# Reshaping a nanobody against a CHAD domain-containing protein

The surface covered by this nanobody was a largely helical face of a CHAD domain-containing protein from Bacillales, together with an adjoining loop. Charged side chains lay there among small hydrophobic patches.

Target sequence: MENLTAEEKQQSVEAFKSIIRKSEKALSHMKTDAPQTRLLEKRMKAARIGAETLLARWEGRELDVCKTDLIEAKKELASLLLTLPSFLKRSKEGSGQRTYIMRRIEAIKVAVFYLDDLIEKIE

Starting nanobody: QVQLVESGGGLVQAGGSLRLSCAASGFPFQLYDMHWYRQAPGKEREWVAAIIFSGDETHYADSVKGRFTISRDNAKNTVYLQMNSLKPEDTAVYYCNVDRGLNSDGPNNYWGQGTQVTVSS

Predicted starting complex, target first:
Amino acid sequence: MENLTAEEKQQSVEAFKSIIRKSEKALSHMKTDAPQTRLLEKRMKAARIGAETLLARWEGRELDVCKTDLIEAKKELASLLLTLPSFLKRSKEGSGQRTYIMRRIEAIKVAVFYLDDLIEKIE
Amino acid sequence: QVQLVESGGGLVQAGGSLRLSCAASGFPFQLYDMHWYRQAPGKEREWVAAIIFSGDETHYADSVKGRFTISRDNAKNTVYLQMNSLKPEDTAVYYCNVDRGLNSDGPNNYWGQGTQVTVSS
């Protein structure tokens, strides 16, 4: 986790930006009060917290998010790690789609690791 | 701490141009969509323009379409509003805005102090 290259760090941030952008596009087509909308909003919030956690760690800044929201973000990101490997298996080896899925898995793993560390520091 | 600082306002004649800047700090600017709002004396604050965090999509209020252009420079943490063909009706305090949406209990919506634009006839 701590041995990431500058390129790997940038790829992780870009993976989260891709998740956020795709979530925004999907939400723009959804009904405001539907359960699926709330689920996607929760996942988008978790993705933003994940990205901010990476950048705060690597840029040496504090993250202004309360402990409850950090715990919920970690839970949502960990939930994505349960499903993404099956999407990876169904993707074509060597494809751009497979590369995107792999980068998402790696980015989320790093973010969950840093979130765990951050949550332990907060009483 | 999130800070947004607008600049570039002033007095200009109708038909003229101004370029507003908003310097952002205290949050990862590259992750967030940015907005401009304005508030004329005695009126409610109104939305003017938005730019997506990637910079590839922009949106405008009908009253400013074709005259105003929003842009951003993620390396400089700055959002801009180029205002052309200014009209007296554009006279307002212009505010930069971001909605971070991260806190259940805290502030998520942040505003600058604003910059005055006055368009004389």
């Amino acid at each position: 986790m701590e041995n990431l290259t500058a390129e790997e760090k940038q790829q992780s941030v870009e993976a989260f930006k891709s998740i956020i952008r795709k979530s925004e596009k999907a939400l723009s087509h959804m009904k405001t009060d539907a359960p699926q909308t709330r689920l996607l909003e929760k996942r988008m919030k978790a993705a933003r917290i994940g990205a901010e956690t990476l950048l705060a760690r690597w840029e040496g800044r504090e993250l202004d998010v309360c402990k409850t929201d950090l715990i919920e973000a970690k839970k949502e990101l960990a939930s994505l790690l349960l499903t993404l490997p099956s999407f990876l298996k169904r993707s074509k080896e060597g494809s751009g789609q497979r590369t995107y899925i792999m980068r998402r898995i790696e980015a989320i793993k790093v973010a969950v690791f840093y979130l765990d560390d951050l949550i332990e520091k907060i009483e | 701490q999130v800070q947004l600082v607008e600049s570039g306002g002033g007095l200009v004649q109708a038909g003229g141009s101004l370029r507003l800047s908003c310097a952002a700090s205290g949050f990862p600017f590259q992750l967030y969509d940015m907005h401009w709002y304005r508030q004329a004396p005695g009126k409610e604050r109104e939305w003017v323009a938005a730019i997506i965090f990637s910079g590839d999509e922009t949106h405008y209020a009908d009253s400013v379409k074709g005259r105003f252009t929003i842009s951003r420079d993620n390396a400089k943490n700055t959002v801009y509003l180029q205002m052309n063909s200014l009209k007296p009706e554009d006279t307002a305090v212009y505010y930069c805005n971001v909605d971070r949406g991260l806190n259940s209990d805290g502030p998520n919506n942040y505003w600058g102090q604003g910059t005055q634009v006055t368009v004389s006839s």

All structures and outcomes here were computed, not measured. Residues are numbered sequentially along each chain, without an antibody scheme. Each mutant was compared with the template, the best design up to that point. Replacements always refer to the nanobody.

## Phe27→Pro + Tyr32→Glu + Arg100→Gly

In CDR1, Phe27 grazed target Arg61, while Tyr32 lay against target Arg48 and Glu52 and hydrogen-bonded to the latter. Arg100, in CDR3, formed a salt bridge with the same glutamate.

Carrying these replacements, the binder was predicted to interact far more weakly than the template, and no reliable pose emerged. Removing two partners of Glu52 while placing a negative charge nearby probably hurt, though the individual effects could not be separated.

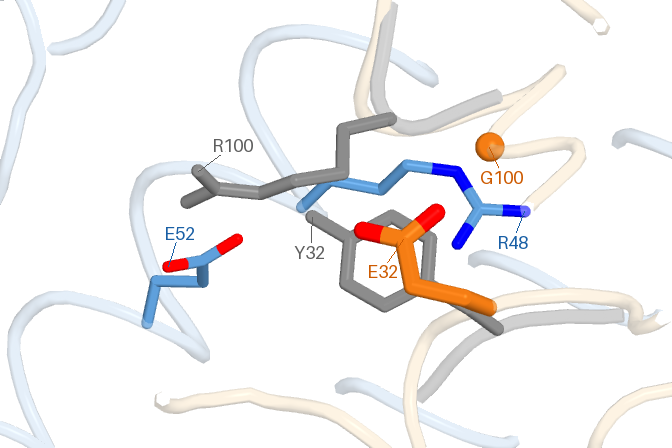
Tyr32→Glu and Arg100→Gly, overlaid on the template's pose near target Arg48 and Glu52, with old side chains gray, new ones orange and target residues blue. Dashes in these pictures mark polar contacts in a single prediction; the text goes by what most predictions agree on, which may be fewer bonds.

## Leu102→Phe

Leu102, in CDR3, nestled against target Arg48, Ile49, Glu52 and Val65.

This replacement hurt predicted binding badly, leaving no credible placement. Both residues are hydrophobic, so shape was the likelier problem: a rigid ring may not have fitted.

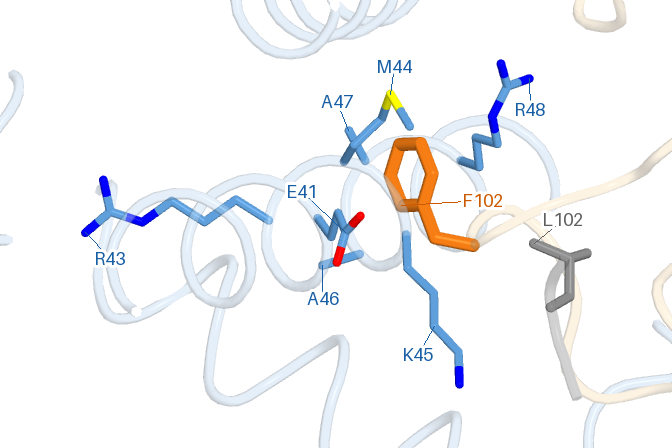
Leu102→Phe, overlaid on the template's pose near target Met44, Lys45 and Arg48.

## Arg100→Leu

Here the salt-bridge partner of target Glu52 was replaced alone.

The mutant fell far short of the template in the prediction and could not be placed with confidence. Leucine offers neither charge nor side-chain hydrogen bonds, which suggested that the ion pair anchored the interface.

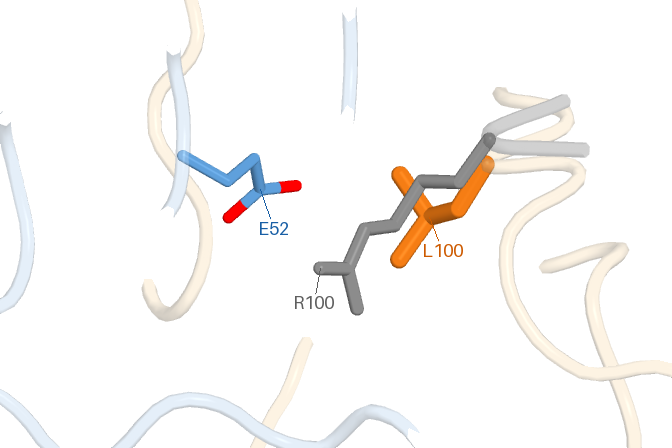
Arg100→Leu beside target Glu52.

## Pro28→Met + Arg100→Tyr + Ser104→Asp

Pro28, in CDR1, rested on target Glu52 and Leu55, and Arg100 paired with Glu52. Ser104, in CDR3, hydrogen-bonded to target Asp69 through both backbone and side chain.

The computed outcome was a large loss, with no dependable pose. Losing the arginine might have been enough, and an aspartate facing Asp69 could have added repulsion.

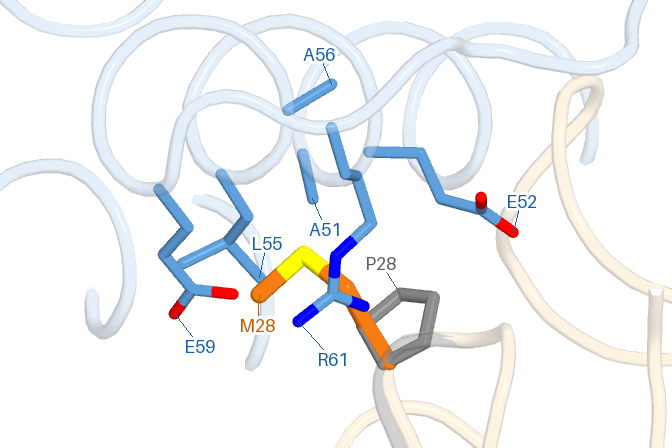
Pro28→Met, overlaid on the template's pose near target Glu52, Leu55 and Glu59.

## Pro28→Asp + Arg100→Ser

Both original residues contacted target Glu52, and the proline also touched target Leu55.

With these replacements, recognition was expected to deteriorate sharply, and the binder's position was unresolved. Plausibly, subtracting a positive charge and adding a negative one suited this acidic spot poorly.

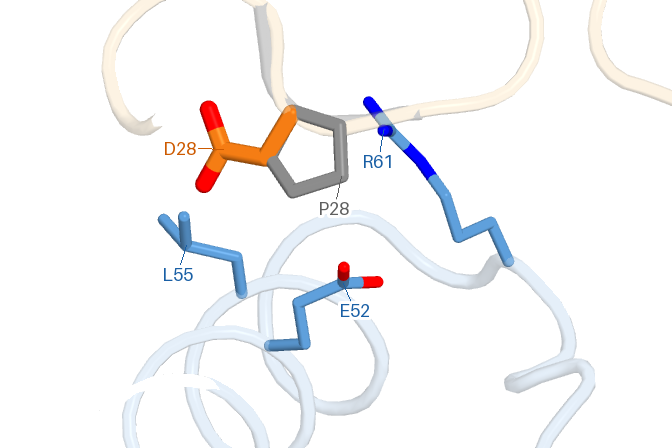
Pro28→Asp, overlaid on the template's pose near target Glu52, Leu55 and Arg61.

## Gly101→Val

Gly101, in CDR3, only brushed target Lys45.

Modeling suggested that the mutant lost much of its affinity, and it yielded no trustworthy pose. So faint a contact did not explain this. Valine's branched side chain may have crowded the loop or altered its shape.

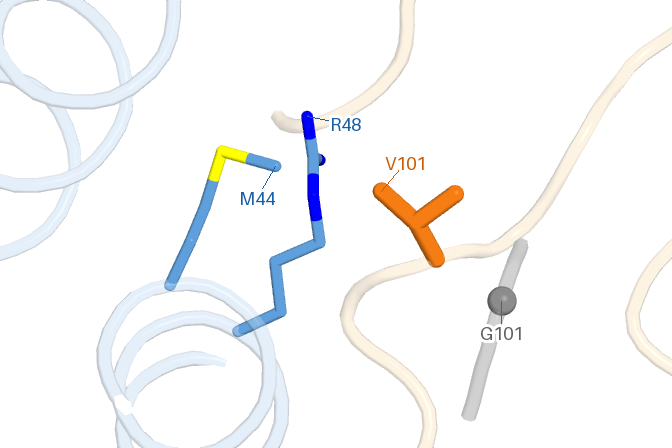
Gly101→Val, overlaid on the template's pose near target Met44 and Arg48.

## Tyr32→Asn + Leu102→Tyr

Both original residues leaned on target Arg48 and Glu52. Tyr32 added its hydrogen bond, and Leu102 also reached target Ile49 and Val65.

This pair gave a far weaker predicted interaction than the template, without a convincing pose. A ring at 102 had already fared badly, so the cost of shortening Tyr32 remained unknown.

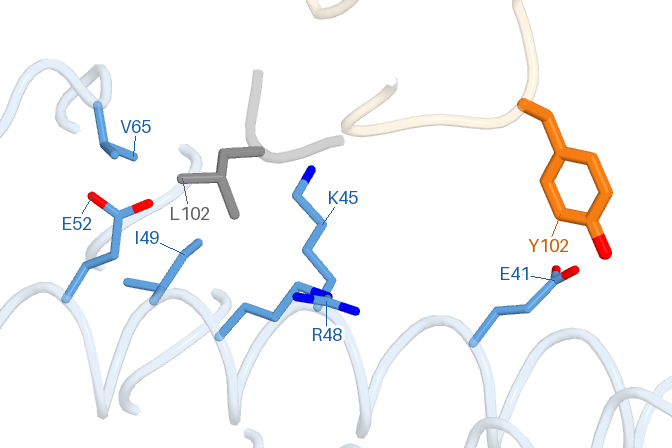
Leu102→Tyr, overlaid on the template's pose near target Arg48, Ile49, Glu52 and Val65.

## Pro28→Phe + Phe53→Leu

Pro28 covered target Glu52 and Leu55. Phe53, in CDR2, lay across target Lys17, Ile20 and Arg21.

These replacements helped predicted binding, and the mutant became the template. Phe28 kept proline's contacts and extended to target Ala56 and Arg61, while Leu53 retained its predecessor's partners. Arg100 also gained a salt bridge with target Asp64. Broader packing at 28 was a likely contributor, although this pair alone could not establish that.

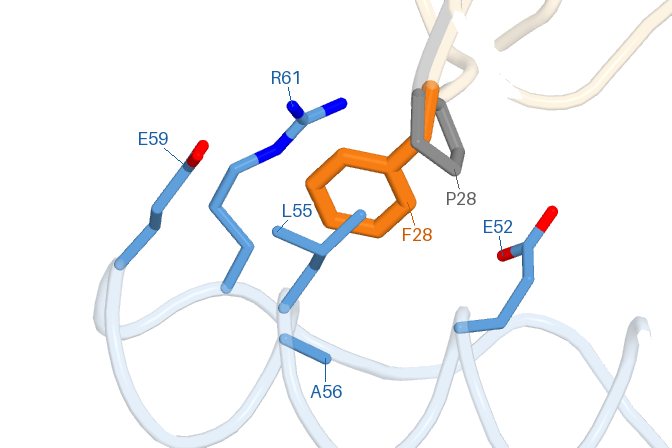
Pro28→Phe among target Glu52, Leu55, Ala56, Glu59 and Arg61.

## Phe28→Pro

Phe28 spanned target Glu52, Leu55, Ala56 and Arg61. This reversion left Leu53 in place.

The mutant was predicted to underperform the template. Proline reached only Glu52 and Leu55. This isolated a benefit of Phe28, probably from its wider coverage, and the phenylalanine stayed.

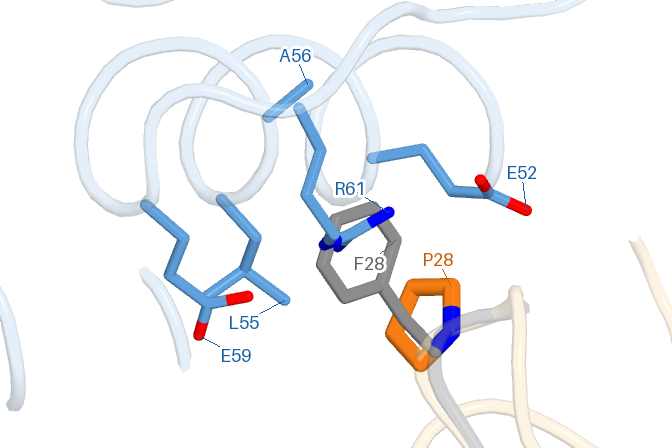
Phe28→Pro near target Glu52, Leu55, Ala56 and Arg61.

## Gly26→Leu + Leu53→Asn

Gly26, in CDR1, made glancing contact with target Arg61, and Leu53 sat against target Lys17, Ile20 and Arg21.

Against the template, the modeled outcome was a heavy loss, with no secure placement. Polar asparagine may have been a poor partner for Ile20 and the hydrocarbon stems of lysine and arginine, but added bulk at 26 could also have been responsible.

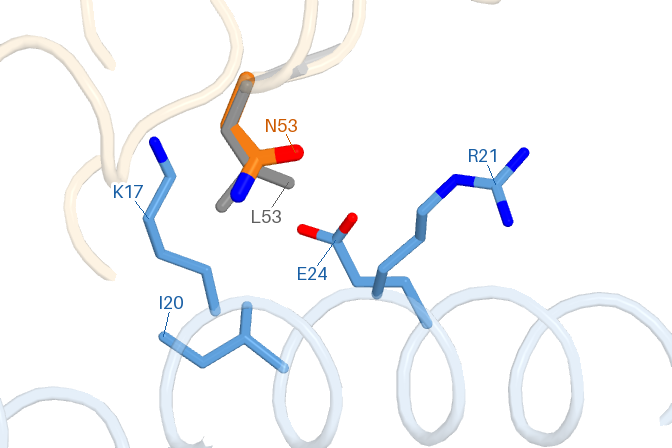
Leu53→Asn, overlaid on the template's pose near target Lys17, Ile20, Arg21 and Glu24.

## Phe28→Gln + Ile52→Gln + Ser104→Asp

Phe28 occupied the patch around target Leu55, the binder's Ile52 in CDR2 touched target Arg21, and Ser104 hydrogen-bonded to target Asp69.

Predicted recognition deteriorated greatly, and the pose shifted. Gln28 hydrogen-bonded to target Glu59 but lost Ala56 and Arg61, while Gln52 only skimmed target Arg21 and Glu24. Asp104 kept the backbone bond and formed a salt bridge with target Lys45, yet sat near the like-charged Asp69.

Elsewhere, the binder's Leu31, Asp56 and Leu102 lost contact with target Leu55, Arg21 and Arg48, respectively. The new polar bonds apparently could not offset these losses.

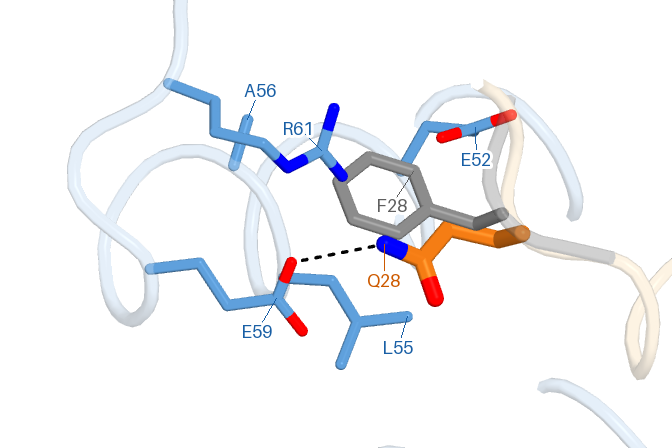
Phe28→Gln near target Glu52, Leu55 and Glu59.

## Phe28→Tyr

This replacement added a hydroxyl to the ring lying on target Glu52, Leu55, Ala56 and Arg61.

Modeling suggested that the binder lost affinity. Tyr28 touched and hydrogen-bonded to target Glu59 but left Ala56, and the binder's Leu31 lost target Leu55. Accommodating the hydroxyl may have disturbed packing worth more than the new bond.

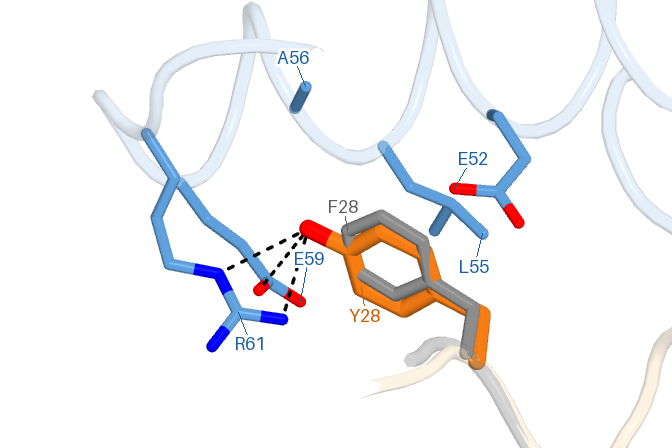
Phe28→Tyr near target Leu55, Ala56, Glu59 and Arg61.

## Asn103→Arg

Asn103, in CDR3, hydrogen-bonded to the backbone of target Cys66.

Carrying arginine, the binder formed a stronger predicted interaction and became the template. Arg103 made only light contact with target Lys45, Asp64 and Asp69. The binder's Asp105 settled against Cys66, while its Ile52 lost target Arg21 and Leu102 lost target Val65. These contacts did not clearly explain the gain, though a positive charge near two aspartates may have helped.

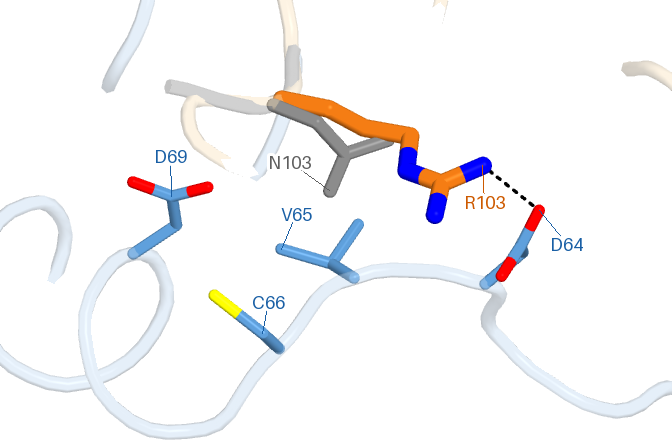
Asn103→Arg near target Asp64, Val65, Cys66 and Asp69.

## Gly101→Pro + Leu102→Ile + Asp105→Asn

Within CDR3, Gly101 grazed target Lys45, and Leu102 now rested on target Arg48 and Glu52. Asp105 touched target Cys66 but lay close to the like-charged target Asp69.

Together the replacements helped computed binding, and all were carried forward. Pro101 brushed Lys45 and Arg48, Ile102 fitted against target Arg48, Ile49 and Val65, and Asn105 just reached Cys66. Arg103 gained a hydrogen bond to the backbone of target Asp64.

A stiffer loop, better hydrophobic fit and reduced repulsion were all plausible reasons, and none was isolated. Position 101 evidently did not require glycine, at least in this combination.

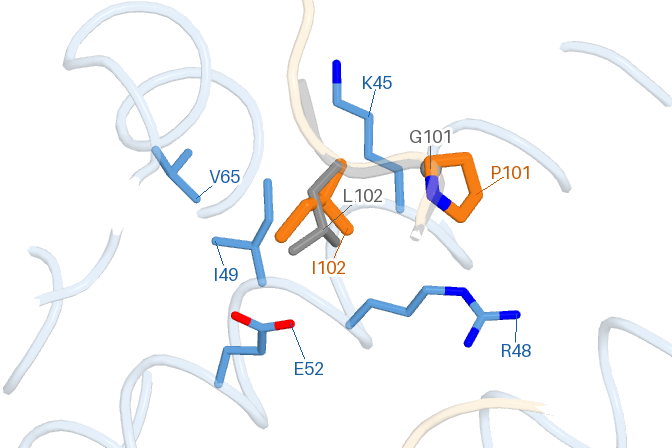
Leu102→Ile and Gly101→Pro near target Lys45, Arg48, Ile49, Glu52 and Val65.

## Phe28→Asn + Ile52→Tyr + Glu57→Asp

In this template, Phe28 covered target Glu52, Leu55, Ala56, Glu59 and Arg61. In CDR2, Ile52 again lay against target Arg21, with which Glu57 formed a salt bridge.

The mutant underperformed the template in the prediction. Asn28 hydrogen-bonded to Glu52 and Arg61 but covered only Glu52 and Leu55. Tyr52 merely grazed target Glu24, and the shorter Asp57 made no stable contact. The binder's Gln30 gained packing on target Lys17, but Leu31 lost target Leu55 and Arg103 lost its backbone bond. Reduced packing and the missing salt bridge probably outweighed the additions.

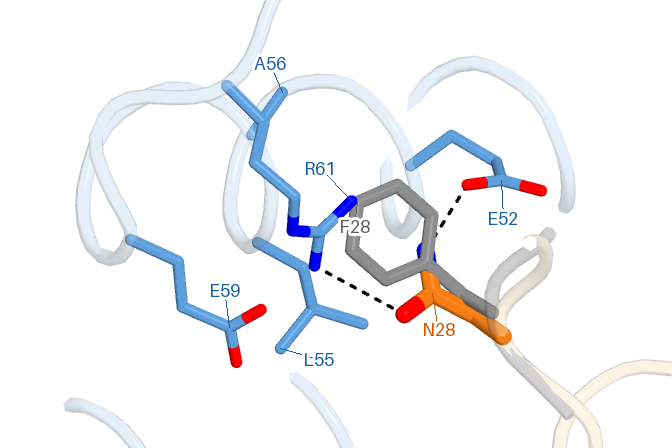
Phe28→Asn near target Glu52, Leu55 and Arg61.

## The final design

The best design carried Pro28→Phe + Phe53→Leu + Gly101→Pro + Leu102→Ile + Asn103→Arg + Asp105→Asn. Its interface was modeled with confidence, and its predicted binding was far better than the starting nanobody's.

Final nanobody: QVQLVESGGGLVQAGGSLRLSCAASGFFFQLYDMHWYRQAPGKEREWVAAIILSGDETHYADSVKGRFTISRDNAKNTVYLQMNSLKPEDTAVYYCNVDRPIRSNGPNNYWGQGTQVTVSS

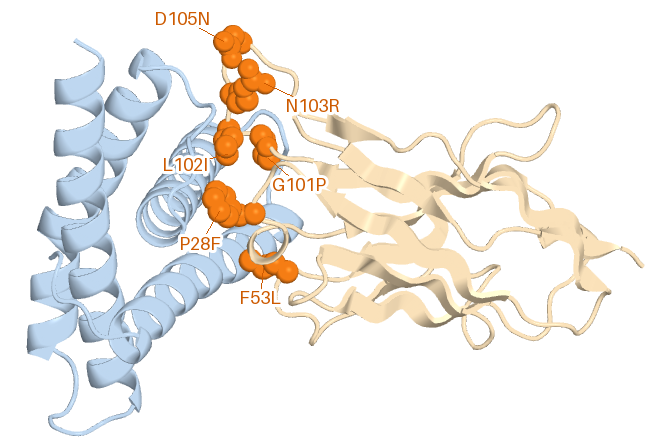
The final complex, with the target pale blue, the binder pale orange and side chains differing from the start as orange spheres.

## What this target wanted from a binder

The predictions favored Arg100, paired with target Glu52 and Asp64, and Phe28, spread over the patch around target Leu55. At 102 they favored a branched aliphatic side chain against target Arg48, Ile49 and Val65. Tyr32, Leu31 and Gln30 supplied further packing and hydrogen bonds, though none was tested alone.

Near the target's acidic loop, the favored arrangement was positive Arg103, hydrogen-bonding Ser104 and neutral Asn105. Across the interface, hydrophobic residues at binder positions 52 and 53 met target Lys17, Ile20 and Arg21, while the binder's Asp56 and Glu57 paired with Arg21.

The predictions argued against removing Arg100, placing a ring at 102 or valine at 101, and trading packing at 28 for polar bonds. Aspartate at 104 and shortening Glu57 also looked unfavorable, although both were seen only alongside other replacements.